A binder at this site faces a mixed surface: a helix bearing oily side chains among charged ones, next to a loop with exposed backbone groups. Covering the oily parts releases water, but any polar group buried along the way needs a new hydrogen-bond partner.

The target is an HTH merR-type domain-containing protein from Verrucomicrobiaceae, possibly a single domain of it: MNSELPLYEPDTEATYQLDIVARLTGISSQTILRYQEQGLIRGTDLDDEAVHTLRRIEHLRQTCEANISGLKLILDLMNQVERLKSELRSQH

The starting design is a three-helix minibinder of 74 residues: MLSEEEYRKAIESIAESVVEFATKIETGEDYEHSGDKFIKQLEEFGVPPKSARKVIKQLADILIEALLYLKKNN

Predicted complex (target, then binder):
Amino acid sequence: MNSELPLYEPDTEATYQLDIVARLTGISSQTILRYQEQGLIRGTDLDDEAVHTLRRIEHLRQTCEANISGLKLILDLMNQVERLKSELRSQH
Amino acid sequence: MLSEEEYRKAIESIAESVVEFATKIETGEDYEHSGDKFIKQLEEFGVPPKSARKVIKQLADILIEALLYLKKNN
């Protein structure tokens, strides 16, 4: 009975089914899998971070004309700038 | 083809050029072609110049907003 109540902090990362993510983002399942294979989104699990990245990719595709390599560069730059922004806010 | 280390250093270098660009916009300092380096760097990675101009504006806006927030809270 009590073994069903974990004592550690619940840090559940919700993972989503591929077809659900495809509906939420408007990106086909095949395209999402291709992005995973090409390293645009990390890992094999479609967690909240992956959904966030997919939405960024969709926005970039609508506003920019870049190949897959260019999209990856832009995504990596956005992550780096977000880290710099976070450091500014946390470091006074 | 770049190694992982060379790629990471390139990302850091390009992000620093965004910081310089945003800083010059905020201070009103205008020295020629501060965004041109960024545009050429992104073109080498397959981002057309017109798209790179949009990207640097979006990235700079993120930093400028944070810098303005810090000033108001000083």

All structures and outcomes here are computational predictions, not laboratory measurements. Each candidate is made from, and compared with, the best design so far, called the incumbent. Changes always refer to the binder.

## Candidate 1

What does L59N, in the third helix, do? It makes the design far less likely to bind, by the model. The binder's L59 rests against the target's L77, M78 and V81, whereas the variant cannot be placed reliably. Asparagine probably brings an amide into a greasy patch that offers it no hydrogen-bond partner.

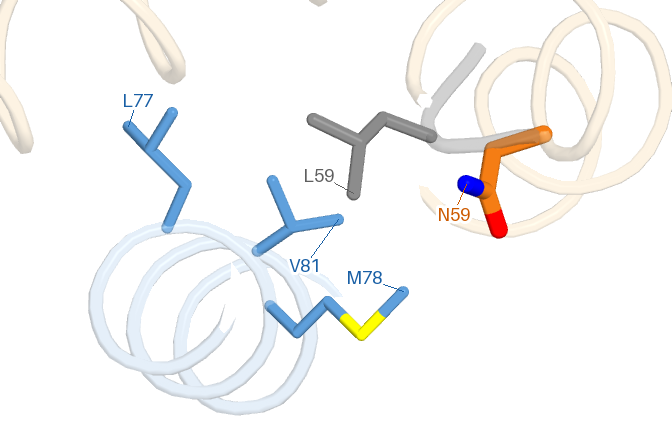
L59N is overlaid on the earlier pose, with the old side chain gray, the new one orange and the target's L77, M78 and V81 blue. Each close-up shows one of several predicted models, with close polar atoms joined by dashes; some don't hold up in repeat predictions, and the text doesn't count them.

## Candidate 2

How do E26V, F45L and P48S fare together? The result is a much poorer predicted binder, with no dependable docking position. In the incumbent, F45 lies against the target's L73, P48 meets the target's E65, and E26 has no lasting contact. Losing the aromatic ring could weaken the packing, but the three effects cannot be separated.

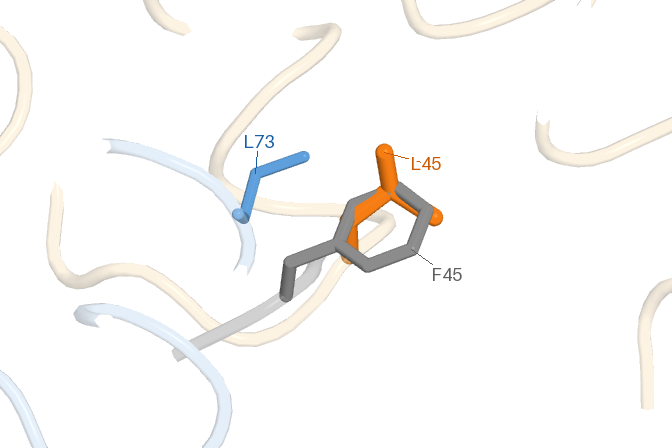
F45L is shown with the target's L73.

## Candidate 3

What follows from K54A, L59F and L67E, all in the third helix? Predicted binding is sharply reduced, and the model settles on no arrangement. Alanine cannot make K54's hydrogen bond to the backbone of the target's T63. Phenylalanine may fit L59's patch badly, and glutamate puts a charge where L67 grazes the target's L88. Any of these might be responsible.

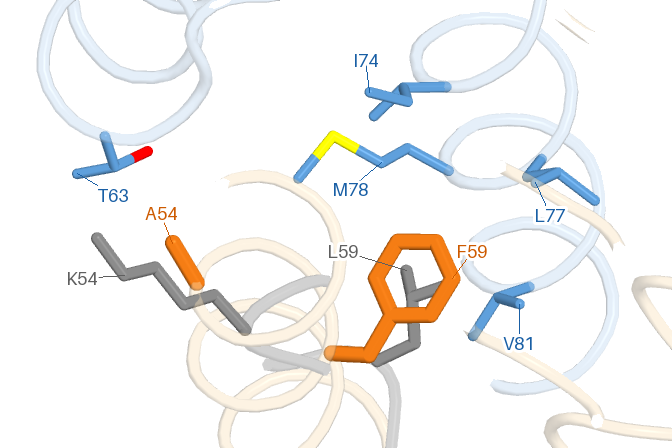
L59F and K54A appear with the target's T63, I74, L77, M78 and V81.

## Candidate 4

What does P48S do alone, in the loop between the second and third helices? Predicted binding is improved, and this candidate becomes the incumbent. Proline only rests against the target's E65. Serine keeps that contact and adds two hydrogen bonds to it, one between the backbones.

Nearby, the binder's F45 and G46 gain backbone hydrogen bonds to the target's S69 and N67 respectively, and F38 reaches the target's L77. Serine has a hydroxyl and a backbone NH, both missing in proline, which plausibly lets the two loops pair. Candidate 2's loss therefore seems to involve its other changes.

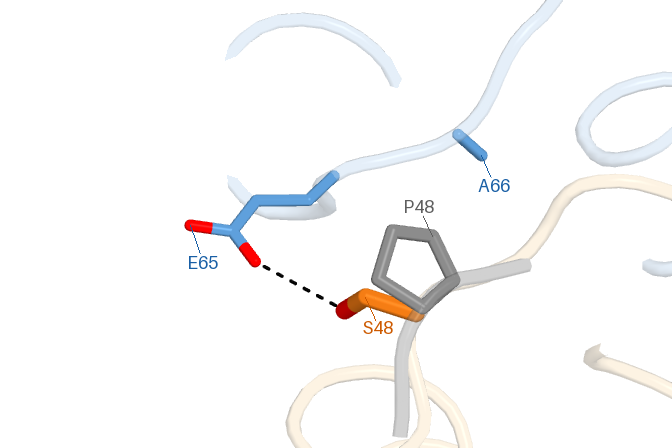
P48S is shown beside the target's E65 and A66.

## Candidate 5

Where do V18I, V19L and V47S leave the design? It is much less likely to bind, by the model, and its placement is uncertain. V18 and V19, in the first helix, only brush the target's V81 and L84, while the loop residue V47 nestles against the target's A66, G70 and I74. A small polar serine there is a reasonable suspect, though it is not tested alone.

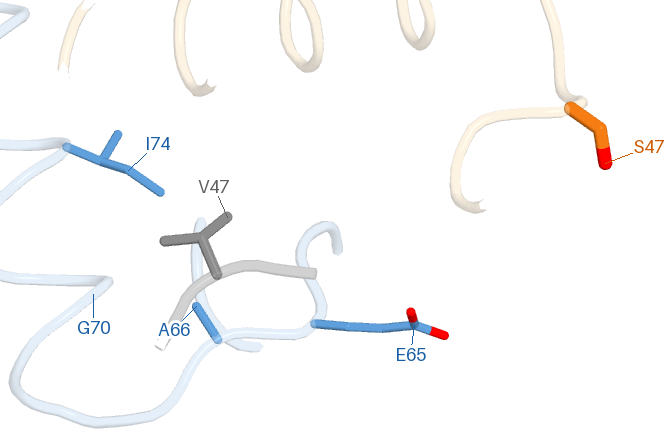
V47S is superimposed on the earlier pose near the target's E65, A66, G70 and I74.

## Candidate 6

What is the effect of I11M, K54Q and L63A? They are predicted to destabilize the complex severely, leaving no trustworthy structure. The binder's I11 spans the target's L73, D76, L77 and Q80, K54 bonds to the target's T63 backbone, and L63 covers the target's V81 and K85. A floppier methionine, an uncharged glutamine and a much smaller alanine could each loosen the fit.

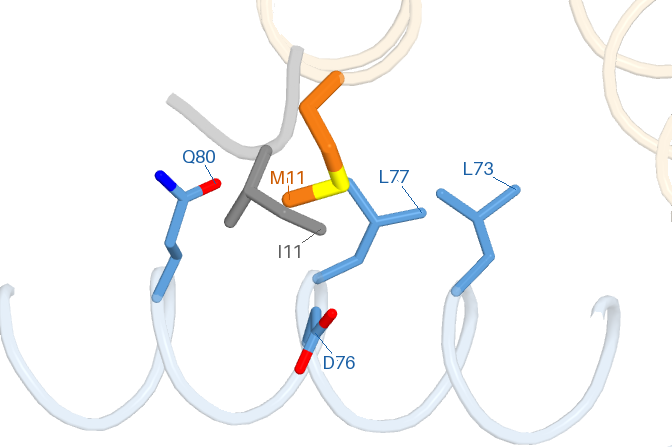
I11M is drawn with the target's L73, D76, L77 and Q80.

## Candidate 7

How does L59N fare with S48 in place? It again gives a far poorer predicted binder that the model cannot position. L59 still covers the target's L77, M78 and V81 in the incumbent, and the loop's extra hydrogen bonds apparently cannot offset a polar residue in this patch.

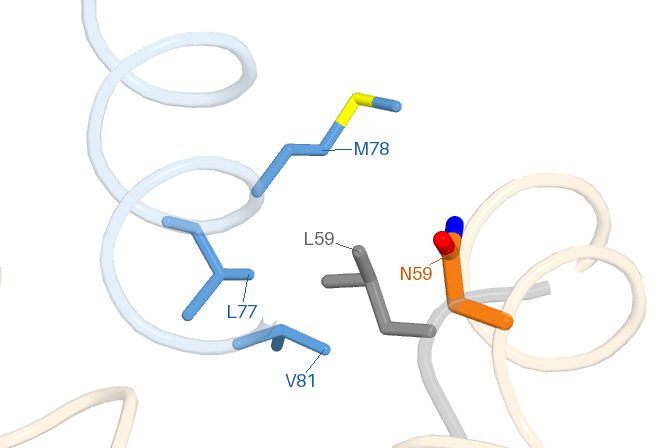
L59N is seen against the target's L77, M78 and V81.

## Candidate 8

What happens with F45Q, V47A and S51R, in and around the loop? Predicted binding falls steeply, and no clear complex emerges. Glutamine replaces the ring on the target's L73, and alanine shortens the side chain facing the target's A66, G70 and I74. Arginine may crowd the spot where S51 touches the target's C64 and bonds to the target's E65 backbone. Their separate shares are unknown.

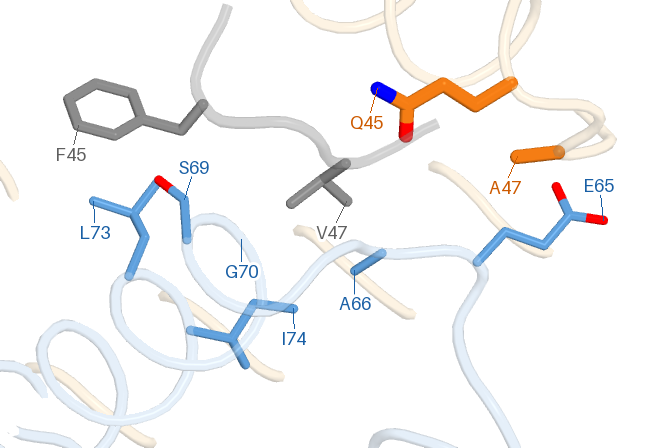
F45Q and V47A are laid over the earlier pose with the target's A66, S69, G70, L73 and I74.

## Candidate 9

What do S51K, L67I and L70F do to the third helix's fit? The design becomes far less likely to bind, by the model, with no convincing orientation. Lysine is much longer than the serine tucked against the target's C64 and E65. The other two changes stay hydrophobic but reshape the side chains near the target's L88. Crowding at either end is possible.

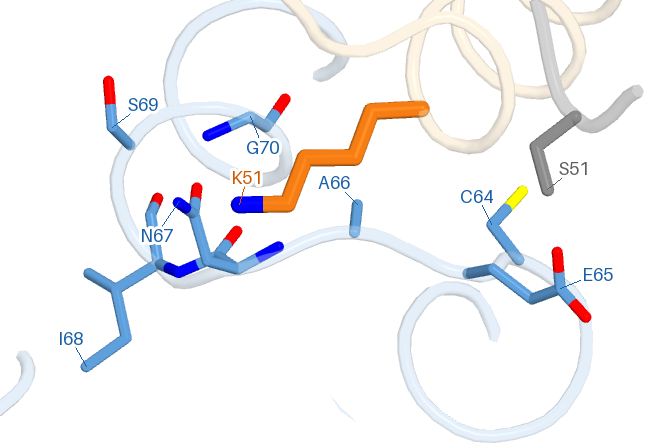
S51K is overlaid on the earlier pose beside the target's stretch from C64 to G70.

## Candidate 10

How does the design respond to F38R, V47S and L63M? Predicted binding is greatly reduced, and the binding geometry is unresolved. Arginine puts a charge where F38, in the second helix, meets the target's L77, and methionine alters the cover over the target's V81 and K85. V47S again replaces a nonpolar contact with the target's I74, which strengthens the suspicion from candidate 5 without isolating it.

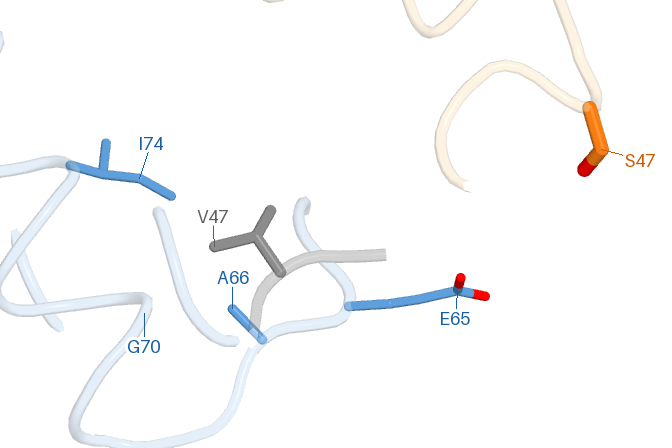
V47S is placed on the earlier pose with the target's E65, A66, G70 and I74.

## Candidate 11

What comes of F38L, S51A and E65K? This is a much poorer predicted binder, although the model does place it. L38 loses the contact F38 had with the target's L77. A51 sits against the target's C64 and E65 but lacks serine's hydrogen bond. The binder's own E65 skims the target's K85 and R89, whereas K65 makes no steady contact, perhaps because like charges repel.

Elsewhere, the binder's V47 leaves the target's A66, and the binder's A66 leaves the target's L88. New contacts, from S48 to the target's E65 backbone and from L70 to the target's H92, evidently do not compensate.

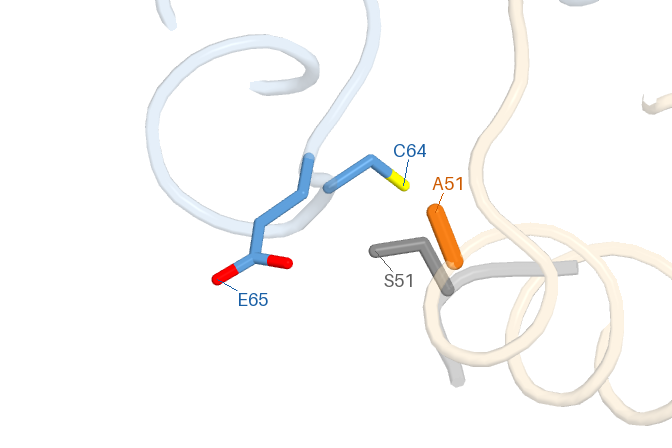
S51A is shown with the target's C64 and E65.

## Candidate 12

What do Y7R, L42M and I62V do, one in each helix? Together they are predicted to destabilize the complex strongly, and no reliable structure results. Y7 lies on the target's L73 and D76 and hydrogen-bonds to the latter. Arginine could pair with that aspartate but lacks the ring. L42 also touches the target's L73, and I62 covers the target's V81 and K85, so lost packing is plausible at all three positions.

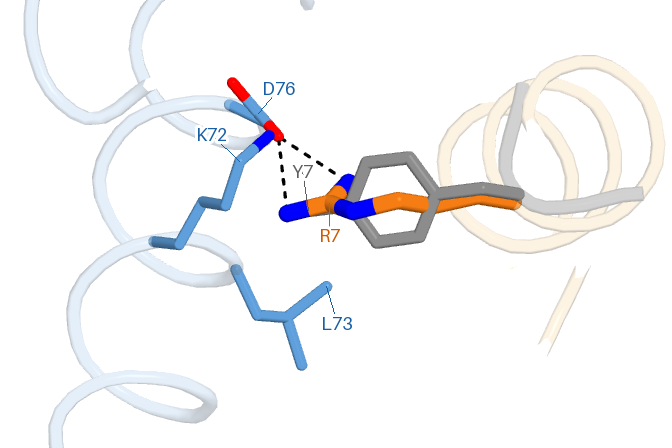
Y7R appears with the target's K72, L73 and D76.

## Candidate 13

How do I11L, F45Y and S48V turn out? By the model, the design is much less likely to bind, and where it sits is unclear. Leucine shifts I11's branch point and tyrosine adds a hydroxyl to F45, both beside the target's L73. Valine removes the hydroxyl from S48, which hydrogen-bonds to the target's E65. Even modest changes can be costly in combination.

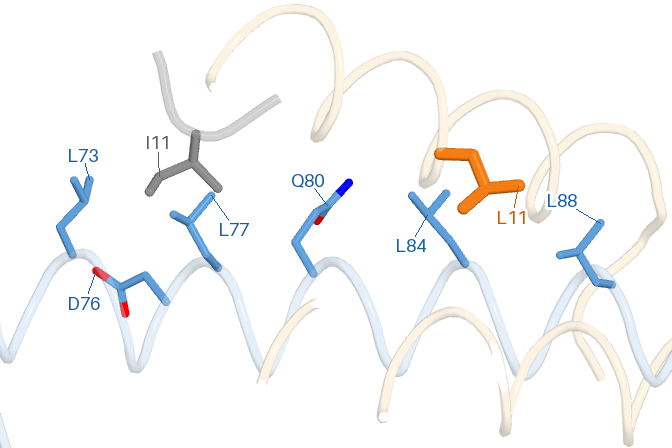
I11L is superimposed on the earlier pose near the target's L73, D76, L77 and Q80.

## Candidate 14

What is the outcome of Y7N, F45M and L70R? Predicted binding drops heavily, and the model finds no credible complex. Two aromatic rings that lie on the target's L73 disappear, and a charged side chain replaces the leucine against the target's L88. The combined loss of hydrophobic surface is a likely explanation.

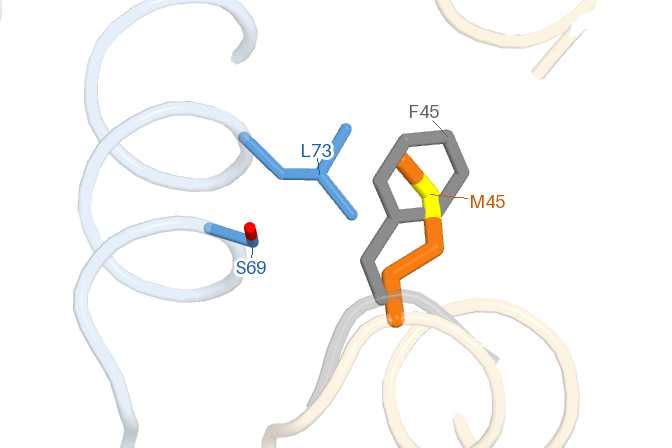
F45M is drawn beside the target's S69 and L73.

## Candidate 15

What does I11D do on its own? It yields a far poorer predicted binder with no well-defined placement. Isoleucine fits among the target's L73, D76, L77 and Q80. Aspartate would put a negative charge against two leucines and near another aspartate, so both burial of charge and repulsion probably count against it.

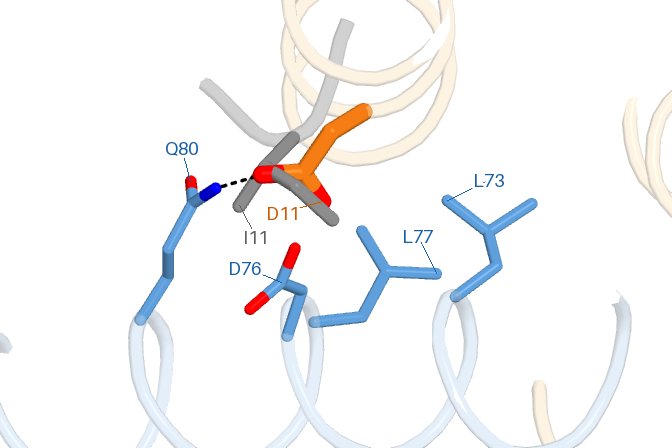
I11D is shown with the target's L73, D76, L77 and Q80.

## Candidate 16

How do V19L, L42W and V55I fare? They are predicted to stabilize the complex, and all three pass into the new incumbent. L42 touches only the target's L73, while W42 also reaches L77, which the binder's F38 no longer contacts. I55 keeps valine's contact with the target's I74 and adds C64. L19 lightly meets the target's L88 as well as L84.

The binder's L63 and L67 also settle onto the target's L84 and L88 respectively. Larger hydrophobic side chains seem to fill spare room, though no single change can take the credit.

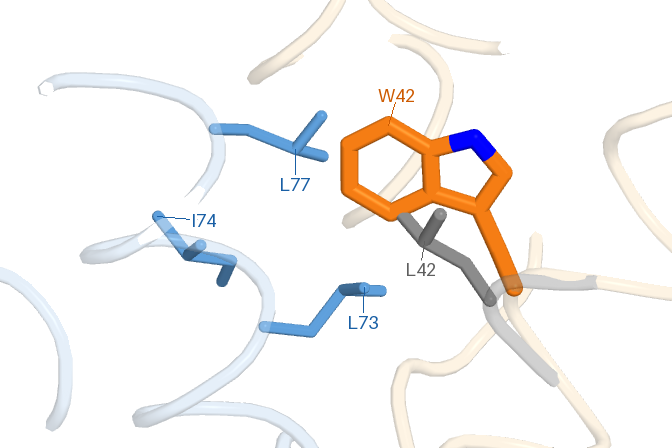
L42W appears with the target's L73, I74 and L77.

## Candidate 17

What does S48P, restoring the starting residue, do now? Predicted binding is greatly reduced, and the model can no longer dock the design with confidence. Proline lacks the groups that presumably form S48's hydrogen bonds to the target's E65, and it stiffens the loop. As in candidate 4, serine is preferred, even with the added packing.

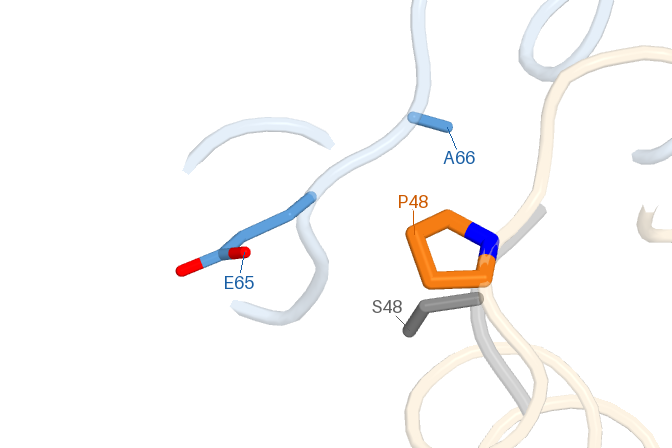
S48P is seen beside the target's E65 and A66.

## What the predictions favor

The best design is candidate 16, which carries V19L, L42W, P48S and V55I. It is a far better predicted binder than the start, and its interface is modelled with confidence.

Its sequence is: MLSEEEYRKAIESIAESVLEFATKIETGEDYEHSGDKFIKQWEEFGVSPKSARKIIKQLADILIEALLYLKKNN

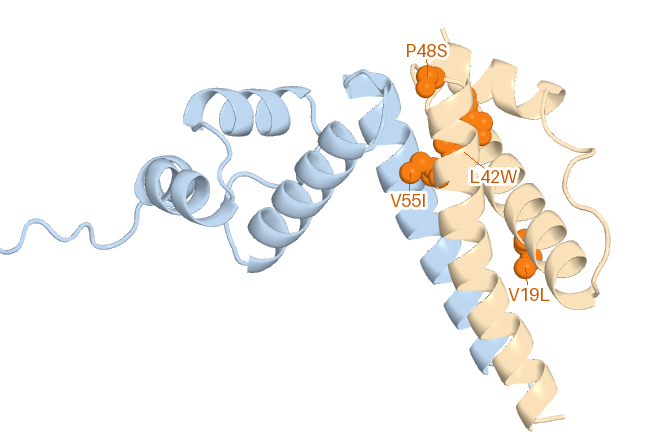
The whole final complex shows the target in pale blue and the binder in pale orange, with side chains that differ from the start as orange spheres.

The predictions favor continuous hydrophobic cover along the target's helix. The binder's I11, I14, W42 and F45 lie over the target's L73 and L77, with V47 and I55 on I74. The binder's L59, I62 and L63 surround the target's V81, and L67 and L70 reach L88. Extra hydrophobic bulk at binder positions 19, 42 and 55 is favored as a set.

The edges call for hydrogen bonds: the binder's Y7 to the target's D76, K54 to the T63 backbone, and S48 and S51 to the target's E65. The backbones of the binder's F45 and G46 add bonds along the same target loop.

The clearest things to avoid, each tested alone, are aspartate at binder position 11, asparagine at 59 and proline at 48. Evidence from combined changes also argues, less firmly, against replacing Y7 or F45, shrinking V47, or putting a long charged side chain at 51.